The target is the transcriptional regulator TetR C-terminal Proteobacteria type domain-containing protein from Phytohabitans flavus.

Target sequence: MIADTLAELAAKIVLTLHSDEAIGLHRLMITEAHSFPDLAKRFYRDGPQAYITALNERLPEPDTAQAQALFTLLLGEPHRQRLLGLRAAPSRATAAAHARAALAQLSLTEVIG

Starting antibody Fv, with heavy (HC) and light (LC) chains each numbered sequentially: VH: QVQLVQSGAEVKKPGSSVKVSCKASGGTLDNINISWVRQAPGQGLEWMGWIFDLLFMINYAQKFQGRVIITADESSNTAYMELNSLKSEDTAVYYCAKISLFKKQGNRLTLFLGFQIWGQGTMVTVSS VL: DIVLTQTPLSLPVSLGDQASISCRSSQSVDPKSQINLLHWYLQKPGQSPKLLIYKISNRASGVPDRFSGSGSGTDFTLKISRVEAEDLGVYFCSQGLILLDPTFGAGTKLELK

Predicted structure:
């Protein structure tokens, strides 16, 4: 039985990936990726790729392009501001609101579970 | 001050399995980022694998690939390591350790990638 | 895999002696890279390992200033200016790599003559 619905996973992704530790890791990977291409591949496989796959598995029908679009919105402009040090890490409530807005933009507001 | 408390010692027969738990005490871990390291009697430290639950990442040392399963339970703030197909050479103390990506140095975070908090160890004896 | 070679494996001392422990890495620890980090741990008899020195030369919280770490390239050294009874145990060097497998030296046992 799947532990998280699409909405629950989306909120967890926002909360997790916008955290101070995840932002620090992301900045480091951007800095080091060109010097360590195998490390960059592992980061992508185990991070973004795994998240996109998990989102896709919870869509009404599998659709990689839609899963990628949702993942992009879960990062969004706040994530850019986080990477630049211009925004504080989100609260659990703020992360949930961000995730709901992303789902609404893609017409995925129904809980699927 | 968070502490890692591991399950008690175990005596096992060859071919069986063991599952060791590692629970945070005296606080909560925001994310379960735990490494497992073992130490055979009179020997050094051997890294077995880790879970970065924050990043949905699990990685195993090549030597243990296919025999070790590392999991986490966020609701109980506990990590687990299961080692299958036990052999006598698996007799060791098994440690869990919290992986920290950064350390605070003054008002700045600096890259660390080390083990600041260790569990007390769990002795697993495999005898024929 | 990165191999860390510690010497000596056993170091008999008298209290008050200066002690020096070597760790040699099979690959250079690049000072420009943020992903290759060298640490030292102390394991006292009957206890779990504890962080002593991180990133070559930084003392962990509560570690006395009689401990110092140094080195570059492939050669690293831990020094104890005056050995006290509480310093006895096994010292491990460790190399941490982000998203990659950490490795440990075989250990150096600091023991009374």
């Amino acid at each position: 039985m799947i532990a998280d619905t699409l909405a629950e996973l989306a909120a967890k992704i926002v909360l997790t990936l916008h955290s101070d530790e995840a932002i620090g890791l992301h900045r480091l990977m951007i800095t080091e990726a060109h010097s360590f291409p195998d490390l960059a591949k592992r980061f992508y496989r185990d991070g973004p790729q795994a998240y996109i796959t998990a989102l896709n598995e919870r869509l009404p029908e599998p659709d990689t392009a839609q899963a990628q679009a949702l993942f992009t919105l879960l990062l969004g402009e706040p994530h850019r501001q986080r990477l630049l040090g211009l925004r504080a890490a989100p609260s659990r409530a703020t992360a949930a609101a961000h995730a709901r807005a992303a789902l609404a933009q893609l017409s995925l507001t129904e809980v699927i579970g | 001050q968070v502490q890692l408390v591991q399950s008690g010692a175990e005596v096992k027969k060859p071919g069986s399995s063991v599952k060791v738990s590692c629970k945070a005490s005296g606080g909560t871990l925001d994310n379960i980022n735990i490494s497992w390291v073992r130490q055979a009697p009179g020997q050094g430290l051997e890294w077995m694998g880790w879970i970065f639950d924050l990043l949905f990442m699990i990685n195993y040392a090549q030597k243990f690939q296919g025999r070790v399963i590392i999991t986490a339970d966020e609701s109980s703030n506990t990590a687990y390591m299961e080692l299958n197909s036990l052999k006598s050479e698996d007799t060791a103390v098994y440690y869990c350790a919290k992986i920290s990506l950064f350390k605070k140095q003054g008002n700045r975070l600096t890259l660390f990638l080390g083990f600041q908090i260790w569990g007390q160890g769990t002795m697993v004896t495999v005898s024929s | 895999d990165i191999v860390l070679t510690q010497t000596p494996l056993s170091l008999p001392v008298s209290l008050g002696d200066q002690a020096s422990i070597s760790c040699r890495s099979s690959q250079s620890v690049d000072p420009k890279s943020q992903i290759n980090l060298l640490h030292w741990y102390l394991q006292k008899p009957g206890q779990s390992p504890k962080l002593l020195i991180y990133k070559i030369s930084n003392r962990a919280s509560g570690v006395p200033d009689r401990f110092s770490g140094s080195g570059s390239g492939t050669d690293f050294t831990l020094k104890i200016s005056r050995v006290e009874a509480e310093d006895l145990g096994v010292y491990f060097c460790s190399q941490g790599l982000i998203l990659l497998d950490p490795t440990f030296g075989a250990g150096t046992k600091l023991e009374l003559k």

Every structure and outcome here is a computational prediction, and no binding was measured.

## Variant 1: HC 111, LC 100

The first variant was HC L111→I + LC L100→N. In CDR-H3, L111 rested against target L28, while L100 in CDR-L3 grazed target R42.

Predicted affinity was essentially unchanged, so the starting design remained the parent. Isoleucine kept the L28 contact, and asparagine found no steady partner.

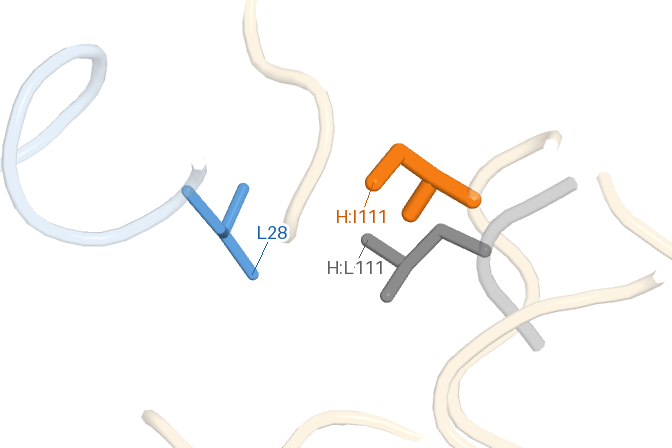
HC L111→I beside target L28, with the old side chain gray, the new one orange and target residues blue. In every panel, a dashed line is a polar contact in that particular model; a bond that most other predictions lack is treated as absent in the text.

## Variant 2: HC 54 and 59, LC 99

Next came HC L54→E + HC N59→K + LC L99→V. L54, in CDR-H2, touched target T16 and hydrogen-bonded through its backbone to Y51. N59 brushed target R42. L99 met target L39 and F43, with a backbone hydrogen bond to R42.

Computed binding went down, and the model could not place the antibody reliably. Adding charge at 54 or shortening 99 may have disrupted nonpolar packing.

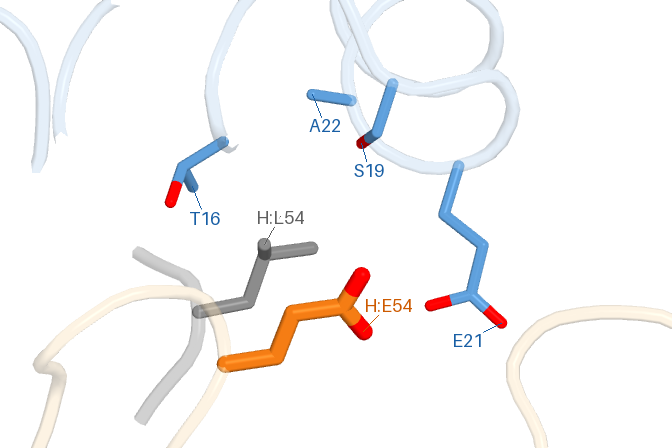
HC L54→E near target T16, S19, E21 and A22.

## Variant 3: LC 33 and 99

LC S33→A + LC L99→M changed a CDR-L1 serine that skimmed target E32 and F36, along with the leucine against target L39 and F43.

Predicted affinity held level. Alanine made no lasting contact, but methionine kept the backbone bond and lay against R42 and F43, suggesting that another long hydrophobic residue fits here.

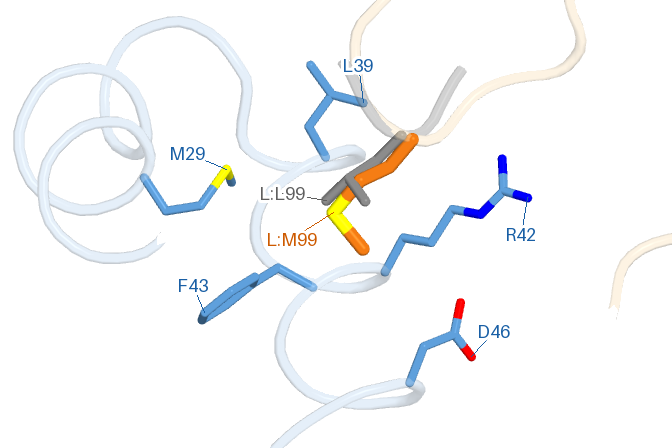
LC L99→M among target M29, L39, R42, F43 and D46.

## Variant 4: HC 55 and 102, LC 35

In HC L55→I + HC F102→S + LC I35→T, the original residues touched target L25, target G24, and the target's L28/E32/F36/L39 patch, respectively.

The result was a predicted loss, with no trustworthy binding arrangement. Replacing two hydrophobic side chains with small polar ones probably removed useful packing.

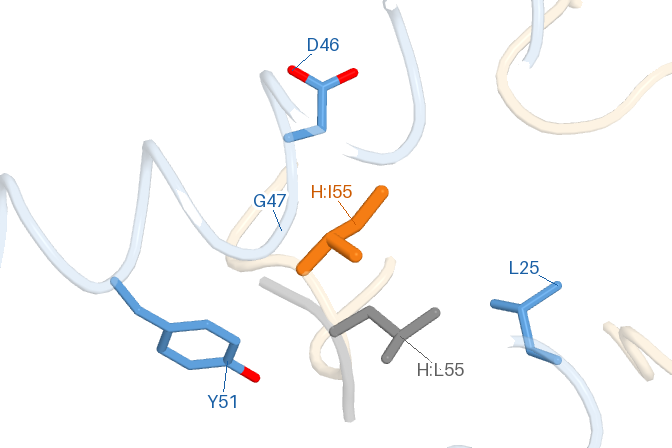
HC L55→I near target L25, D46, G47 and Y51.

## Variant 5: HC 56, LC 60 and 102

This variant combined HC F56→L + LC A60→E + LC P102→F. Only F56 engaged the target, at Y51.

Computed binding barely moved. Leucine reached target M1 and Y51, apparently standing in for the ring, and both LC positions stayed out of contact.

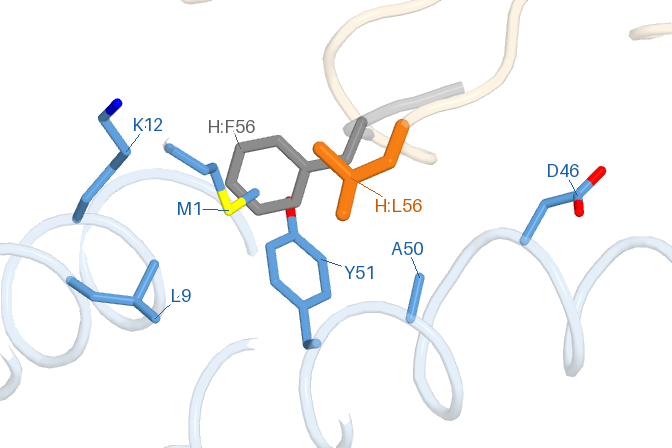
HC F56→L with target M1, L9, K12, D46, A50 and Y51.

## Variant 6: HC 31, LC 37

HC N31→M + LC L37→V altered CDR-H1 and CDR-L1 residues that had no steady target contact.

A large predicted gain made this the new parent. Methionine lay against target E21, while valine remained uninvolved. Elsewhere, HC K104 reached target D20, LC I98 reached M29 and LC L99 reached L25, although the HC L111 contact with L28 and the L99 contact with L39 lapsed. The loops may have settled into a better fit, but neither substitution was tested alone.

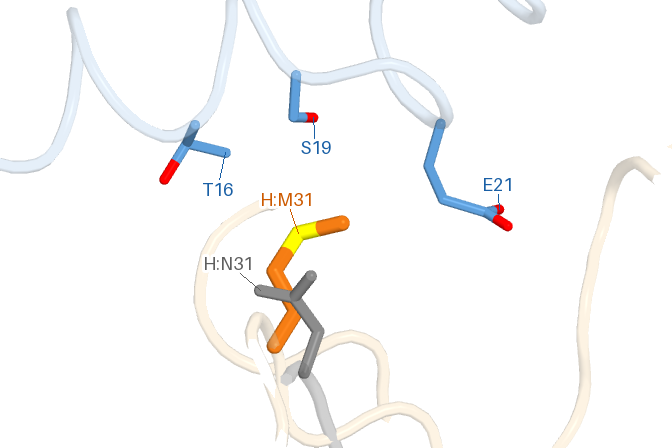
HC N31→M beside target T16, S19 and E21.

## Variant 7: HC 54 and 109, LC 100

The substitutions were HC L54→S + HC L109→Y + LC L100→F. In the parent, these leucines touched target T16, D20 and L39, respectively.

Predicted affinity was lower. Serine hydrogen-bonded to target E21, tyrosine did so to D20, and phenylalanine covered L39 and R42. However, HC K104 lost its salt bridge to D20, and the new bonds may not have repaid that and the missing packing at 54.

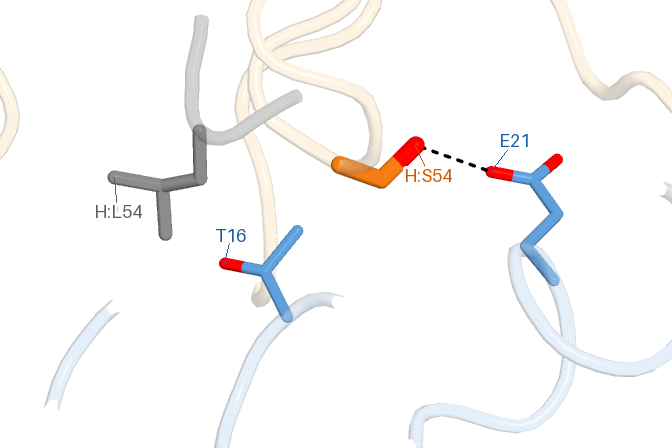
HC L54→S near target T16 and E21, with the old binder overlaid on the new pose.

## Variant 8: HC 54, LC 34 and 100

HC L54→I + LC Q34→R + LC L100→G involved the leucine at target T16 and Y51, a glutamine against target L28 and E32, and the leucine on target L39.

Computed binding went up, and all three were carried forward. Isoleucine preserved the contacts at 54, glycine gave up L39, and HC M31 reached target L15. Arginine kept glutamine's packing while adding a hydrogen bond to T31 and a salt bridge to E32, a plausible source of the gain.

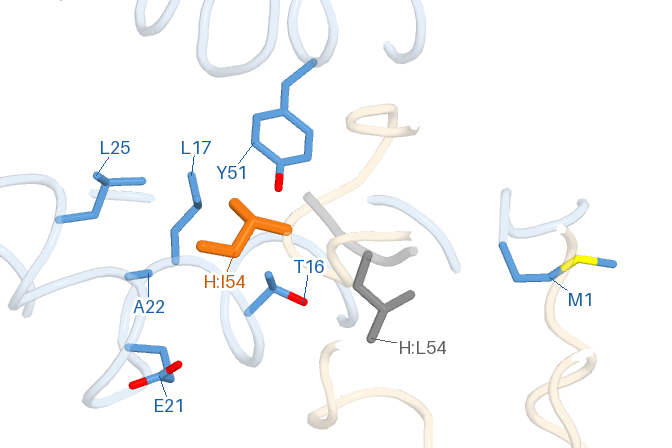
HC L54→I among target M1, T16, L17, E21, A22, L25 and Y51.

## Variant 9: HC 111, LC 35 and 98

Then came HC L111→F + LC I35→V + LC I98→L. L111 grazed target L28, I35 leaned on F36, and I98 sat against L25, L28 and L39.

The set was predicted to destabilize the complex. Phenylalanine met target L28, valine touched E32 and F36, and leucine kept isoleucine's partners. Yet HC F102 left L28 and LC R34 lost its bond to T31, so the new shapes may have unsettled their neighbors.

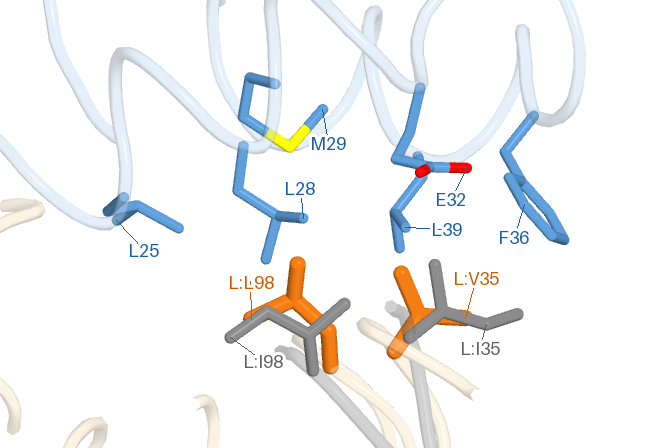
LC I98→L + LC I35→V facing target L25, L28, M29, E32, F36 and L39.

## Variant 10: HC 53, 58 and 108

In HC D53→V + HC I58→T + HC R108→E, only D53 had touched the target, faintly, at K12.

Predicted affinity was higher, and this became the parent. None of the new residues made steady contact, though LC L99 regained target M29 and HC F56 left A50. These contacts do not explain the gain.

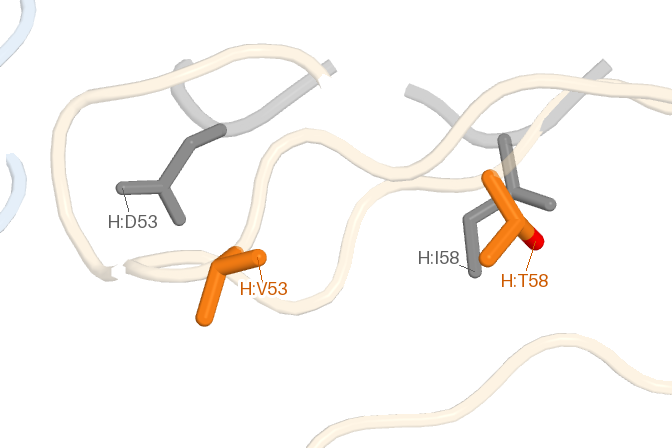
HC D53→V + HC I58→T, with the old binder overlaid on the new pose and no target residue close enough to draw.

## Variant 11: HC 31 and 56, LC 34

HC M31→H + HC F56→L + LC R34→Q replaced the methionine on target L15, the phenylalanine on target M1, and the arginine bonded to target T31 and E32.

The outcome was a predicted loss. Histidine kept L15, but leucine lost M1, and glutamine retained only the packing on L28 and E32. That fits a role for arginine's polar bonds without isolating it.

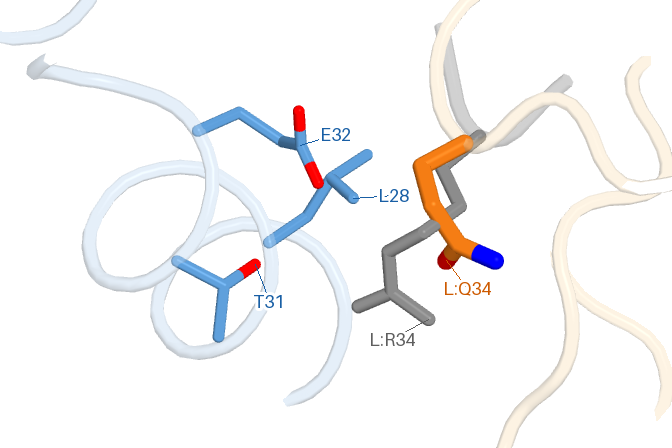
LC R34→Q beside target L28, T31 and E32.

## Variant 12: HC 113, LC 35 and 98

This variant was HC L113→G + LC I35→V + LC I98→L. L113 had no steady partner, I35 now covered target E32, F36 and L39, and I98 touched target L25 and L28.

Computed binding fell sharply. Valine kept only F36, leucine merely brushed L28 and L39, and HC F102 lost its backbone bond to target E21. Glycine made no contact but may have loosened CDR-H3.

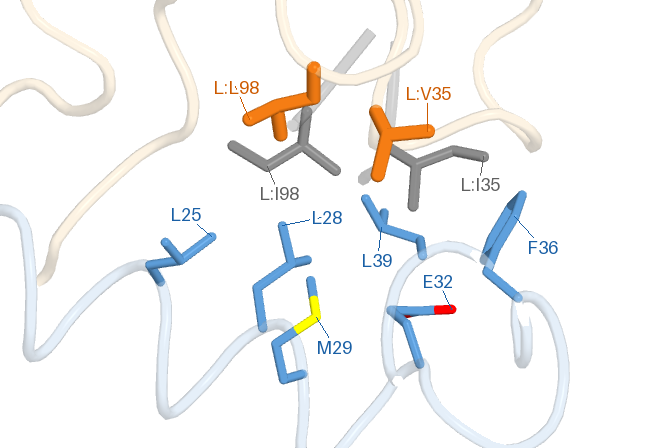
LC I98→L + LC I35→V near target L25, L28, M29, E32, F36 and L39.

## Variant 13: HC 111, LC 35 and 98

HC L111→F + LC I35→V + LC I98→L was tried again on the current parent, where L111 skimmed target L28 and both isoleucines sat as just described.

Predicted affinity was much lower. All three new residues touched target L28, and LC L99 lost M29, but the contacts hardly account for so large a drop. Every variant pairing these LC substitutions lost ground, which suggests that at least one isoleucine matters.

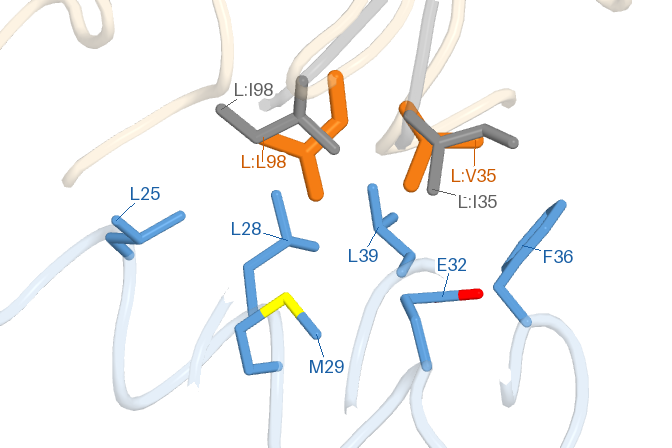
LC I98→L + LC I35→V with target L25, L28, M29, E32, F36 and L39.

## Variant 14: HC 55 and 111, LC 34

In HC L55→M + HC L111→V + LC R34→I, L55 had lain against target K12, T16 and Y51, L111 had grazed L28, and R34 had bonded to T31 and E32.

Computed binding went down. Methionine traded T16 for I13, valine made no steady contact, and isoleucine kept the packing without the polar bonds. HC F102 and L109 also lost contacts, so the cost may have been shared.

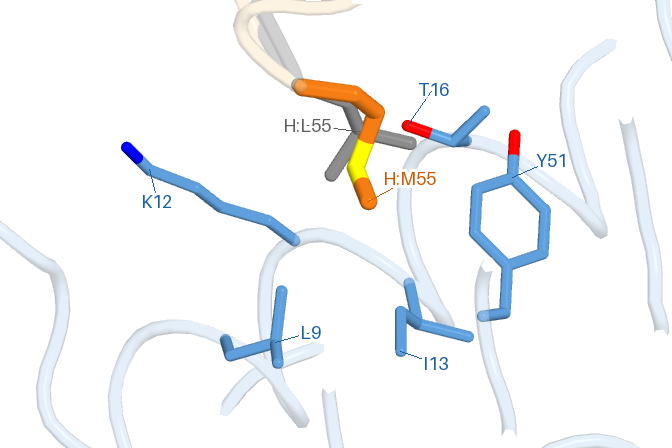
HC L55→M among target L9, K12, I13, T16 and Y51.

## What the predictions favor

The best design was variant 10, with a confidently modelled interface and a large predicted gain over the start. It carried HC N31→M + D53→V + L54→I + I58→T + R108→E and LC Q34→R + L37→V + L100→G.

Final sequence: VH: QVQLVQSGAEVKKPGSSVKVSCKASGGTLDMINISWVRQAPGQGLEWMGWIFVILFMTNYAQKFQGRVIITADESSNTAYMELNSLKSEDTAVYYCAKISLFKKQGNELTLFLGFQIWGQGTMVTVSS VL: DIVLTQTPLSLPVSLGDQASISCRSSQSVDPKSRINVLHWYLQKPGQSPKLLIYKISNRASGVPDRFSGSGSGTDFTLKISRVEAEDLGVYFCSQGLILGDPTFGAGTKLELK

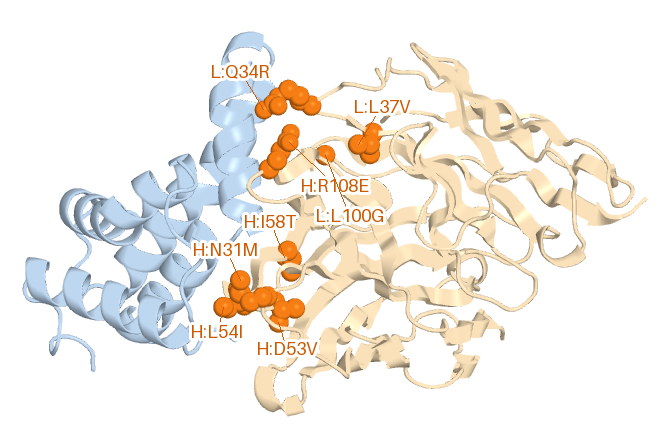
The final complex, with the target pale blue, the binder pale orange and side chains that differ from the start as orange spheres.

The predictions favor hydrophobic side chains across this largely helical surface. HC M31, F52, I54, L55 and M57 covered target K12, L15, T16 and Y51. HC F102 and L109 lay over target G24, while LC I35, I98 and L99 filled the patch spanning target L25, L28, M29, F36, L39 and F43.

Complementary charges completed the modelled interface: LC R34 with target E32, HC K104 with D20, HC E74 with K12 and HC D30 with R92. Backbone hydrogen bonds tied HC L101 and F102 to target E21, and LC L99 to R42.

Although substitutions always came in groups, the predictions argue for keeping arginine at LC 34, and for avoiding polar residues at HC 54, small polar residues at HC 102 and LC 35 together, and the pairing of valine at LC 35 with leucine at LC 98.